# Mutating a minibinder against a GyrI-like protein

The target is a GyrI-like small molecule binding domain-containing protein from Pseudomonadota.

Target sequence: MHPVAKALWFIEVEHKAHISTIHKTVHTIWHQWLPQSGLQAADAPDFERYSADFDPVTGAGTLEIWIPVQG

Starting binder sequence: MPVYTEIWRERDEDGNTVIYVRRVEGDRERELMTIILDEDYREIILEKRRSVSARRIVRILELIIRRFGDRRLTEALEAVLRRYRLEAAAQ

All structures and outcomes here are computed predictions, not laboratory measurements.

## Arg83 to Met and Glu87 to Asp

Q: How do these mutations in the binder's second helix fare?

A: The variant scores below the starting design. Binder Arg83 originally lies against target Ile19, Ile22 and Tyr50 and forms a salt bridge with target Glu48, while binder Glu87 only grazes target Val26. Methionine cannot make that bridge, a plausible cost, but the variant has no reliable pose and neither mutation is tested alone.

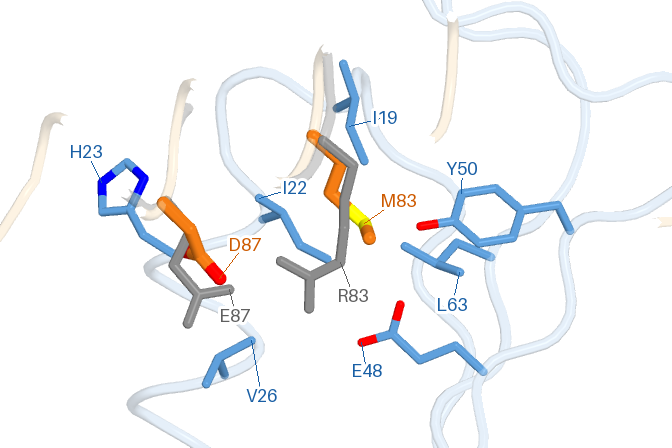
Arg83 to Met and Glu87 to Asp, overlaid on the earlier pose near target Ile19, Val26 and Glu48, with old side chains gray, new ones orange and target residues blue. Throughout, dashed lines are the polar contacts of just the one model drawn; the text follows the consensus of the predictions, so the two can differ.

## Val80 to Ile

Q: What does one extra carbon at binder position 80 do?

A: A weaker binder is expected. Val80, in the second helix, rests against target Tyr50. Isoleucine is similarly hydrophobic, but the variant cannot be placed with confidence, so the cause is unclear.

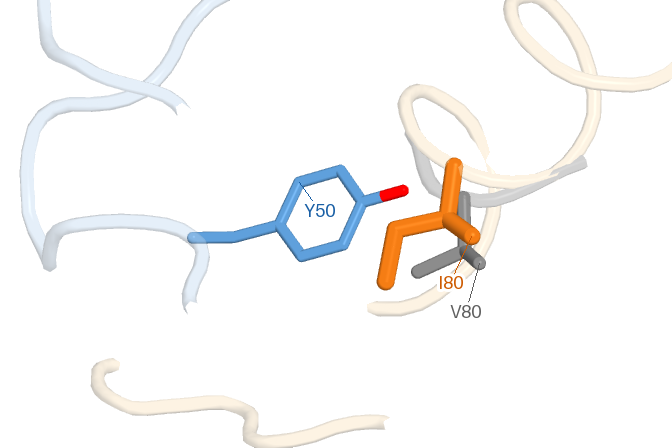
Val80 to Ile on the earlier pose, beside target Tyr50.

## Glu43 to Met, Ile44 to Phe and Ile45 to Leu

Q: What follows from changing the entry to the binder's fourth strand?

A: The variant scores about level with the start, which is retained. Originally, binder Glu43 and Ile45 touch target Arg49, the former through a salt bridge, and binder Ile44 pairs its backbone with target Tyr50. The variant sits differently, with no lasting contact from any new residue, so a similar score need not mean a similar interface.

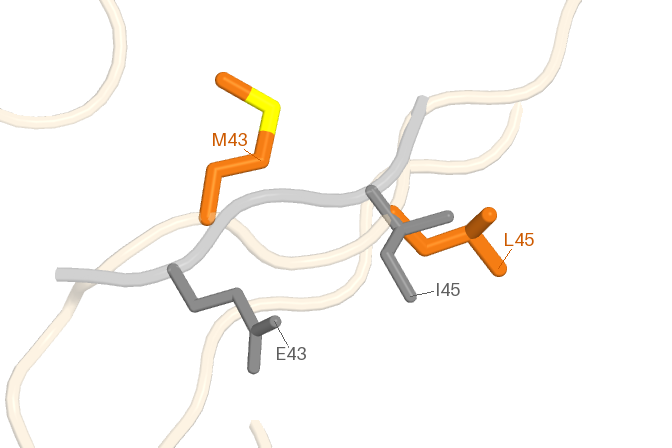
Glu43 to Met and Ile45 to Leu, with the old binder superimposed on the new pose.

## Arg42 to Glu and Glu43 to Ile

Q: Does altering the charges in the binder loop before that strand matter?

A: The score is essentially unchanged, and the starting design stays. Binder Arg42's contact with target Ala52 and binder Glu43's bridge to target Arg49 both disappear. The pose changes, and neither replacement consistently reaches the target.

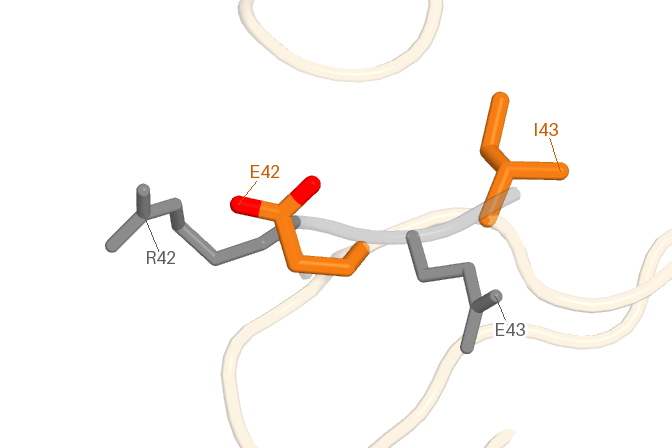
Arg42 to Glu and Glu43 to Ile, with the old binder superimposed on the new pose.

## Ile45 to Trp

Q: How does a large aromatic residue fare in the binder's fourth strand?

A: It scores above the start and is carried forward. Both isoleucine and tryptophan lie against target Arg49. The broad indole ring probably covers more of the arginine and may attract its positive charge through a cation–π interaction.

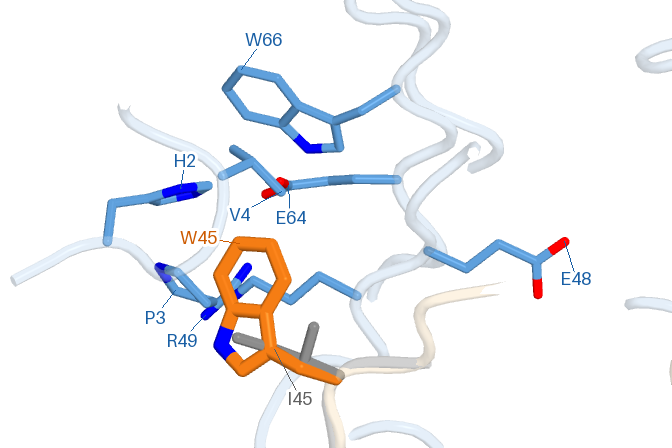
Ile45 to Trp, with target residues including Arg49 and Trp66.

## Glu47 to Met and Arg49 to Ala

Q: What if the binder loses a charge in this strand and another in the following loop?

A: This variant scores about the same as the best design so far and is set aside. Binder Met47 touches target Pro45 and Phe47, as glutamate did, and binder position 49 has no stable contact either way. Elsewhere, gains and losses may cancel: binder Trp45 reaches target Phe47, for example, while binder Leu46 and Arg83 lose packing against target Glu48.

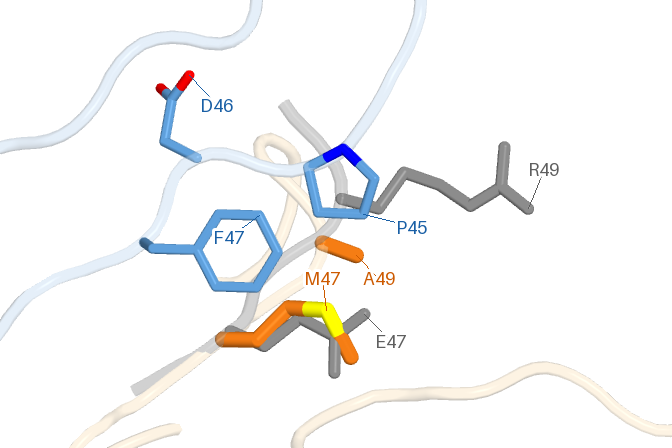
Glu47 to Met and Arg49 to Ala, near target Pro45, Asp46 and Phe47.

## Glu47 to Met, Lys48 to Ile and Glu78 to Arg

Q: How do two hydrophobic strand residues combine with a charge reversal in the binder's second helix?

A: They score far below the best design so far. Beforehand, binder Lys48 holds target Asp46 by a backbone hydrogen bond and a salt bridge, Glu47 meets target Pro45 and Phe47, and binder Glu78 has no regular partner. No dependable pose emerges afterward, and no single mutation can be blamed.

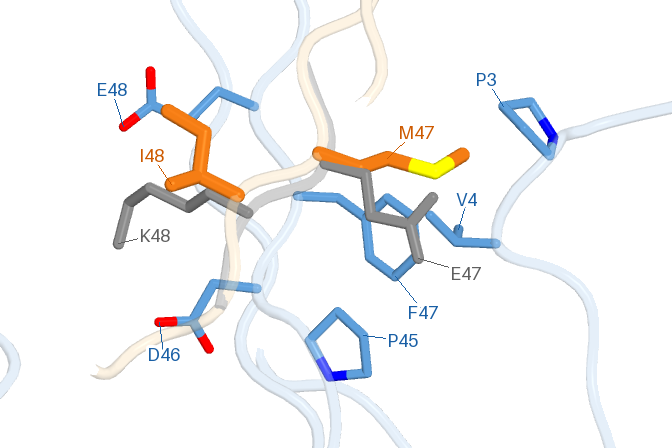
Glu47 to Met and Lys48 to Ile on the earlier pose, near target Pro45, Asp46 and Phe47.

## Arg42 to Leu and Leu86 to Tyr

Q: What comes of pairing these binder loop and helix mutations?

A: The variant is expected to be a weaker binder. In the best design so far, Arg42 touches target Ala52 and binder Leu86 touches target Ile19. Either contact could suffer from a differently shaped side chain, but the new placement is too uncertain to tell.

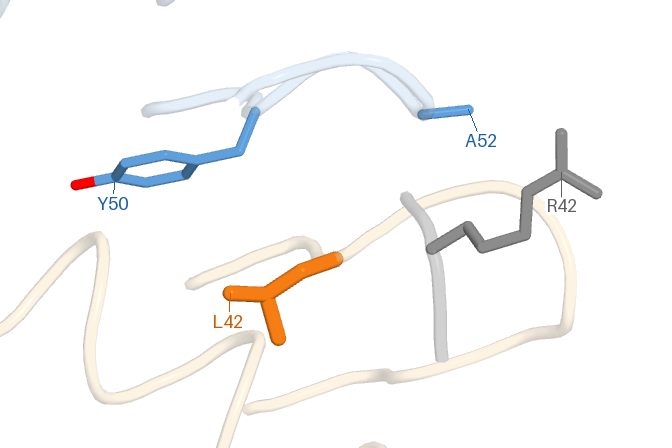
Arg42 to Leu on the earlier pose, near target Tyr50 and Ala52.

## Glu47 to Met, Glu75 to Arg and Val80 to Ile

Q: What happens when two previously tried binder mutations join Arg75 in the second helix?

A: The combination scores above the best design so far, and all three are kept. Met47 preserves contact with target Pro45 and Phe47, and Ile80 with target Tyr50, while Arg75 newly reaches target Val57. Binder Arg49 gains a salt bridge to target Asp43 as binder Arg50 loses one to target Asp46. Credit cannot be divided, but since Ile80 alone lowered the score, its effect seems to depend on context.

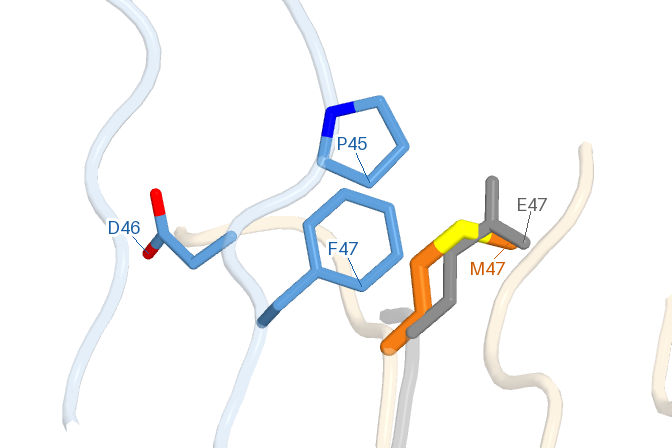
Glu47 to Met, beside target Pro45, Asp46 and Phe47.

## Arg75 to Asn, Ile80 to Phe and Arg83 to Tyr

Q: How does the binder's second helix respond to an amide and two rings?

A: A much weaker binder is expected. The replaced residues contact target Val57, Tyr50, Ile19 and Ile22, and binder Arg83 also bridges to target Glu48. Lost charge pairing and crowding around target Tyr50 are possible causes, though there is no trustworthy pose to check.

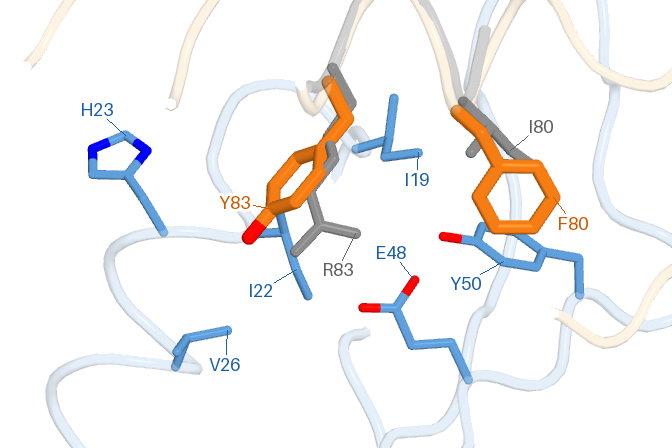
Ile80 to Phe and Arg83 to Tyr on the earlier pose, near target Ile19, Glu48 and Tyr50.

## Ile80 to His

Q: What does histidine do at binder position 80?

A: It scores far below the best design so far. Isoleucine sits against target Tyr50, whereas the histidine variant finds no convincing placement. The site probably prefers an aliphatic side chain to a polar ring.

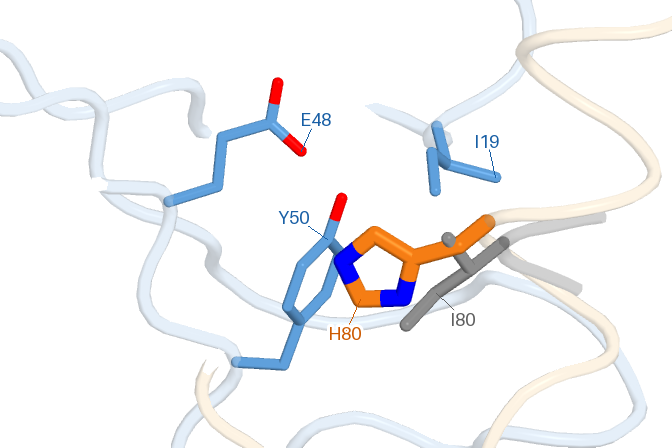
Ile80 to His on the earlier pose, near target Ile19, Glu48 and Tyr50.

## Leu46 to Ala, Arg82 to His and Tyr84 to Glu

Q: What results from changing the binder's fourth strand and second helix in these ways?

A: The variant scores below the best design so far. Binder Leu46 and Tyr84 previously hydrogen-bond to target Glu48, and binder Arg82 to the backbone of target Val57. The binder now sits differently, with none of the replacements holding a contact. Repulsion between the new Glu84 and target Glu48 may contribute.

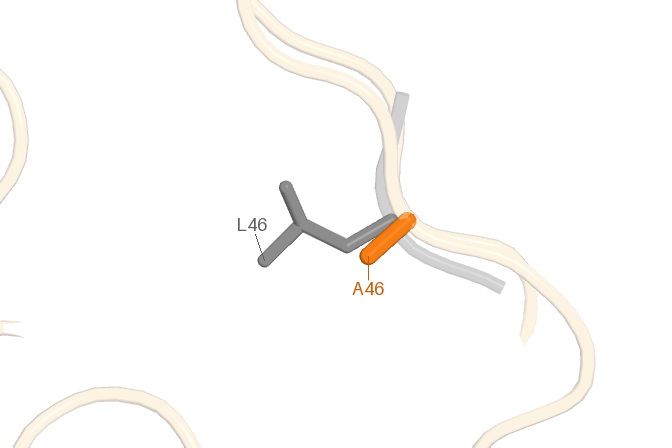
Leu46 to Ala, with the old binder superimposed on the new pose.

## Trp8 to Glu and Lys48 to Ile

Q: How do these mutations in the binder's first and fourth strands fare?

A: This variant is expected to be a stronger binder, and both are adopted. Ile48 gives up lysine's salt bridge to target Asp46 but keeps the backbone hydrogen bond, so the bridge appears dispensable here. Binder position 8 has no persistent target contact in either form. Other contacts shift, with binder Leu46 regaining packing against target Glu48, but neither mutation's share is isolated.

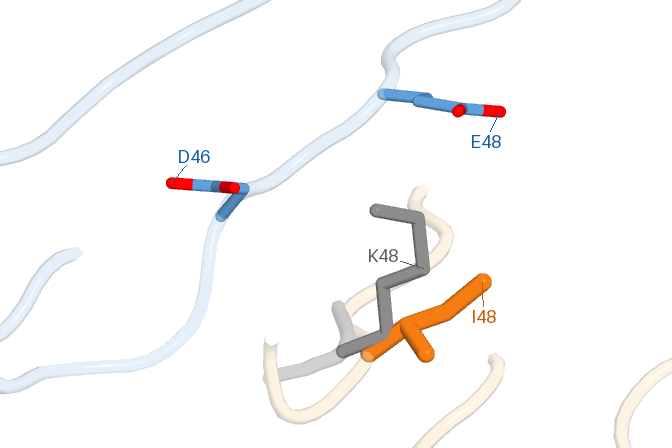
Lys48 to Ile, beside target Asp46 and Glu48.

## Ile57 to His

Q: What is the effect of histidine in the binder's first helix?

A: The variant scores above the best design so far and takes its place. Neither residue at position 57 steadily touches the target. Binder Arg83 gains a hydrogen bond to target Tyr50 and binder Arg49 meets target Pro45, while binder Arg50 loses polar contacts. These shifts do not clearly explain the gain.

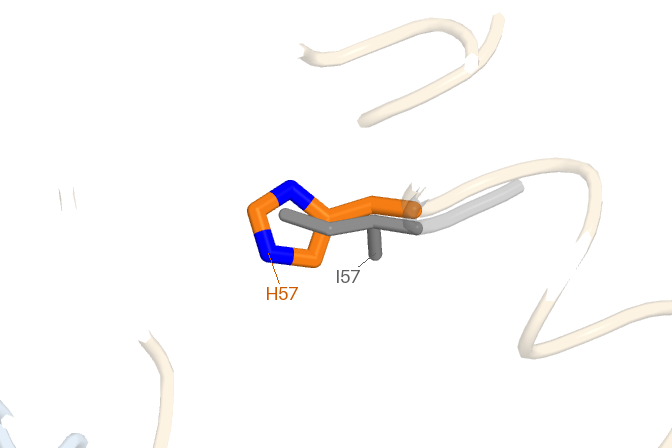
Ile57 to His, with no target residue near enough to draw.

## Glu87 to Leu

Q: What about a hydrophobic residue late in the binder's second helix?

A: It scores below the best design so far. Glu87 brushes target Ile22 and His23, and leucine makes no lasting contact. Binder Arg50 and Tyr84 gain polar contacts, so the interface offers little explanation; this position may simply favor a polar residue.

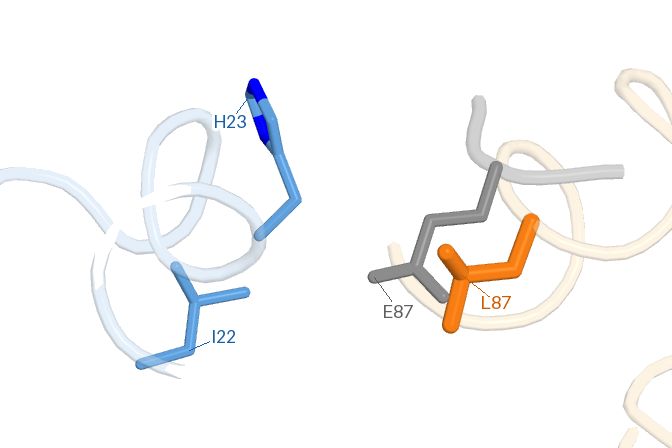
Glu87 to Leu, near target Ile22 and His23.

## Leu46 to Phe

Q: How does a ring fare next to binder Trp45?

A: The variant is expected to be a far weaker binder. Phenylalanine retains leucine's backbone hydrogen bond and packing with target Glu48 but loses contact with target Tyr50. Leucine's branched shape apparently fits here better than a flat ring.

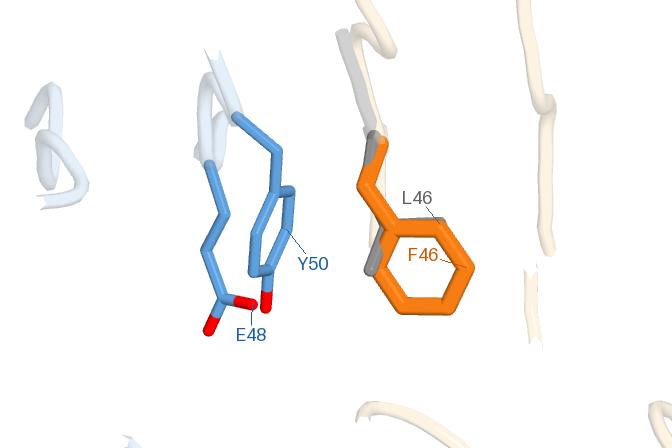
Leu46 to Phe, beside target Glu48 and Tyr50.

## Leu46 to Asn, Ile48 to Asn and Glu78 to Thr

Q: What do small polar residues do at these binder positions?

A: Together they score far below the best design so far. There, Leu46 lies against target Glu48 and Tyr50, binder Ile48 against target Asp46, and binder Glu78 against target Val57. The variant's pose is unresolved. Asparagine is poorly suited to strands and hydrophobic packing, which may undermine the pairing.

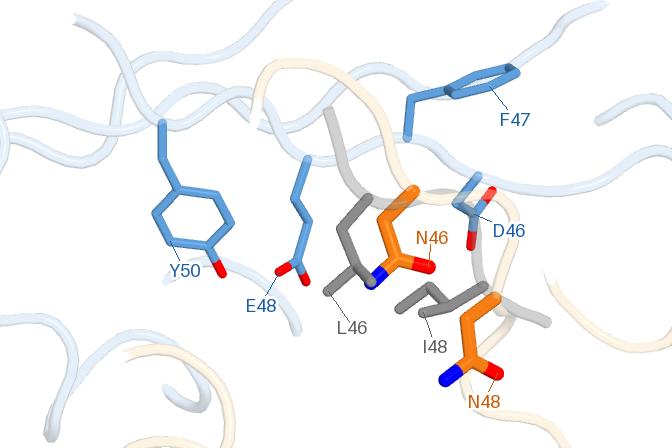
Leu46 to Asn and Ile48 to Asn on the earlier pose, near target Asp46, Glu48 and Tyr50.

## Glu78 to Gln

Q: Does removing the charge at binder position 78 matter?

A: The variant scores on a par with the best design so far and is not adopted. Glutamine touches target Val57 just as glutamate does, suggesting that this contact needs no negative charge.

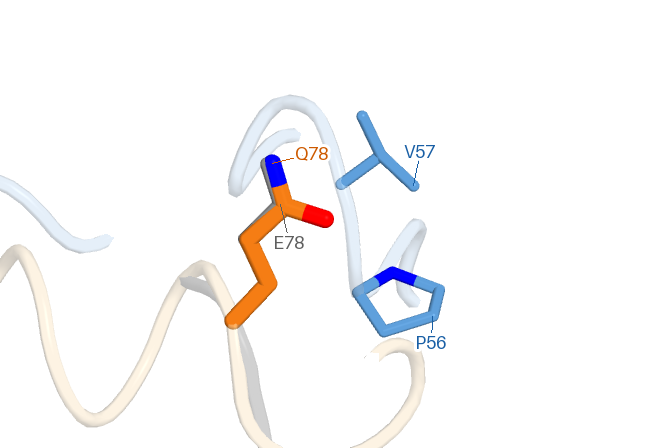
Glu78 to Gln, near target Pro56 and Val57.

## The resulting design

The best design overall carries Trp8 to Glu, Ile45 to Trp, Glu47 to Met, Lys48 to Ile, Ile57 to His, Glu75 to Arg and Val80 to Ile. It scores far above the start, with a confidently predicted interface.

Final binder sequence: MPVYTEIERERDEDGNTVIYVRRVEGDRERELMTIILDEDYREIWLMIRRSVSARRHVRILELIIRRFGDRRLTRALEAILRRYRLEAAAQ

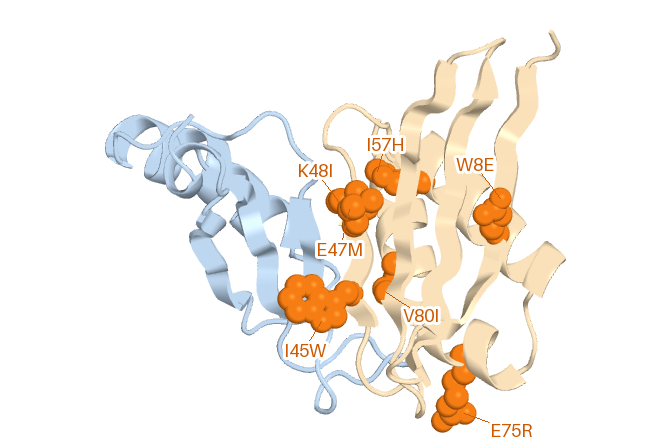
The final complex, with the target pale blue, the binder pale orange and side chains that differ from the start as orange spheres.

## What this target wants from a binder

The predictions favor a strand whose positions 44, 46 and 48 pair backbone to backbone with target Tyr50, Glu48 and Asp46. Hydrophobic side chains suit it: binder Trp45 against target Phe47, Arg49 and Trp66, binder Leu46 against target Glu48 and Tyr50, and binder Met47 and Ile48, which are supported only in combinations.

In the binder's second helix, they favor aliphatic Ile80 against target Tyr50, given its accompanying mutations, and Arg83, which touches target Ile19 and Ile22 while bridging to target Glu48. Binder positions 75, 78, 79 and 82 meet the target loop around Pro56 and Val57. Away from the interface, binder His57 helps for unclear reasons.

The predictions argue against phenylalanine at binder position 46, histidine at 80 and leucine at 87. Every variant replacing binder Leu46 or Arg83 scores lower, although Arg83 is never changed alone, so both are best preserved.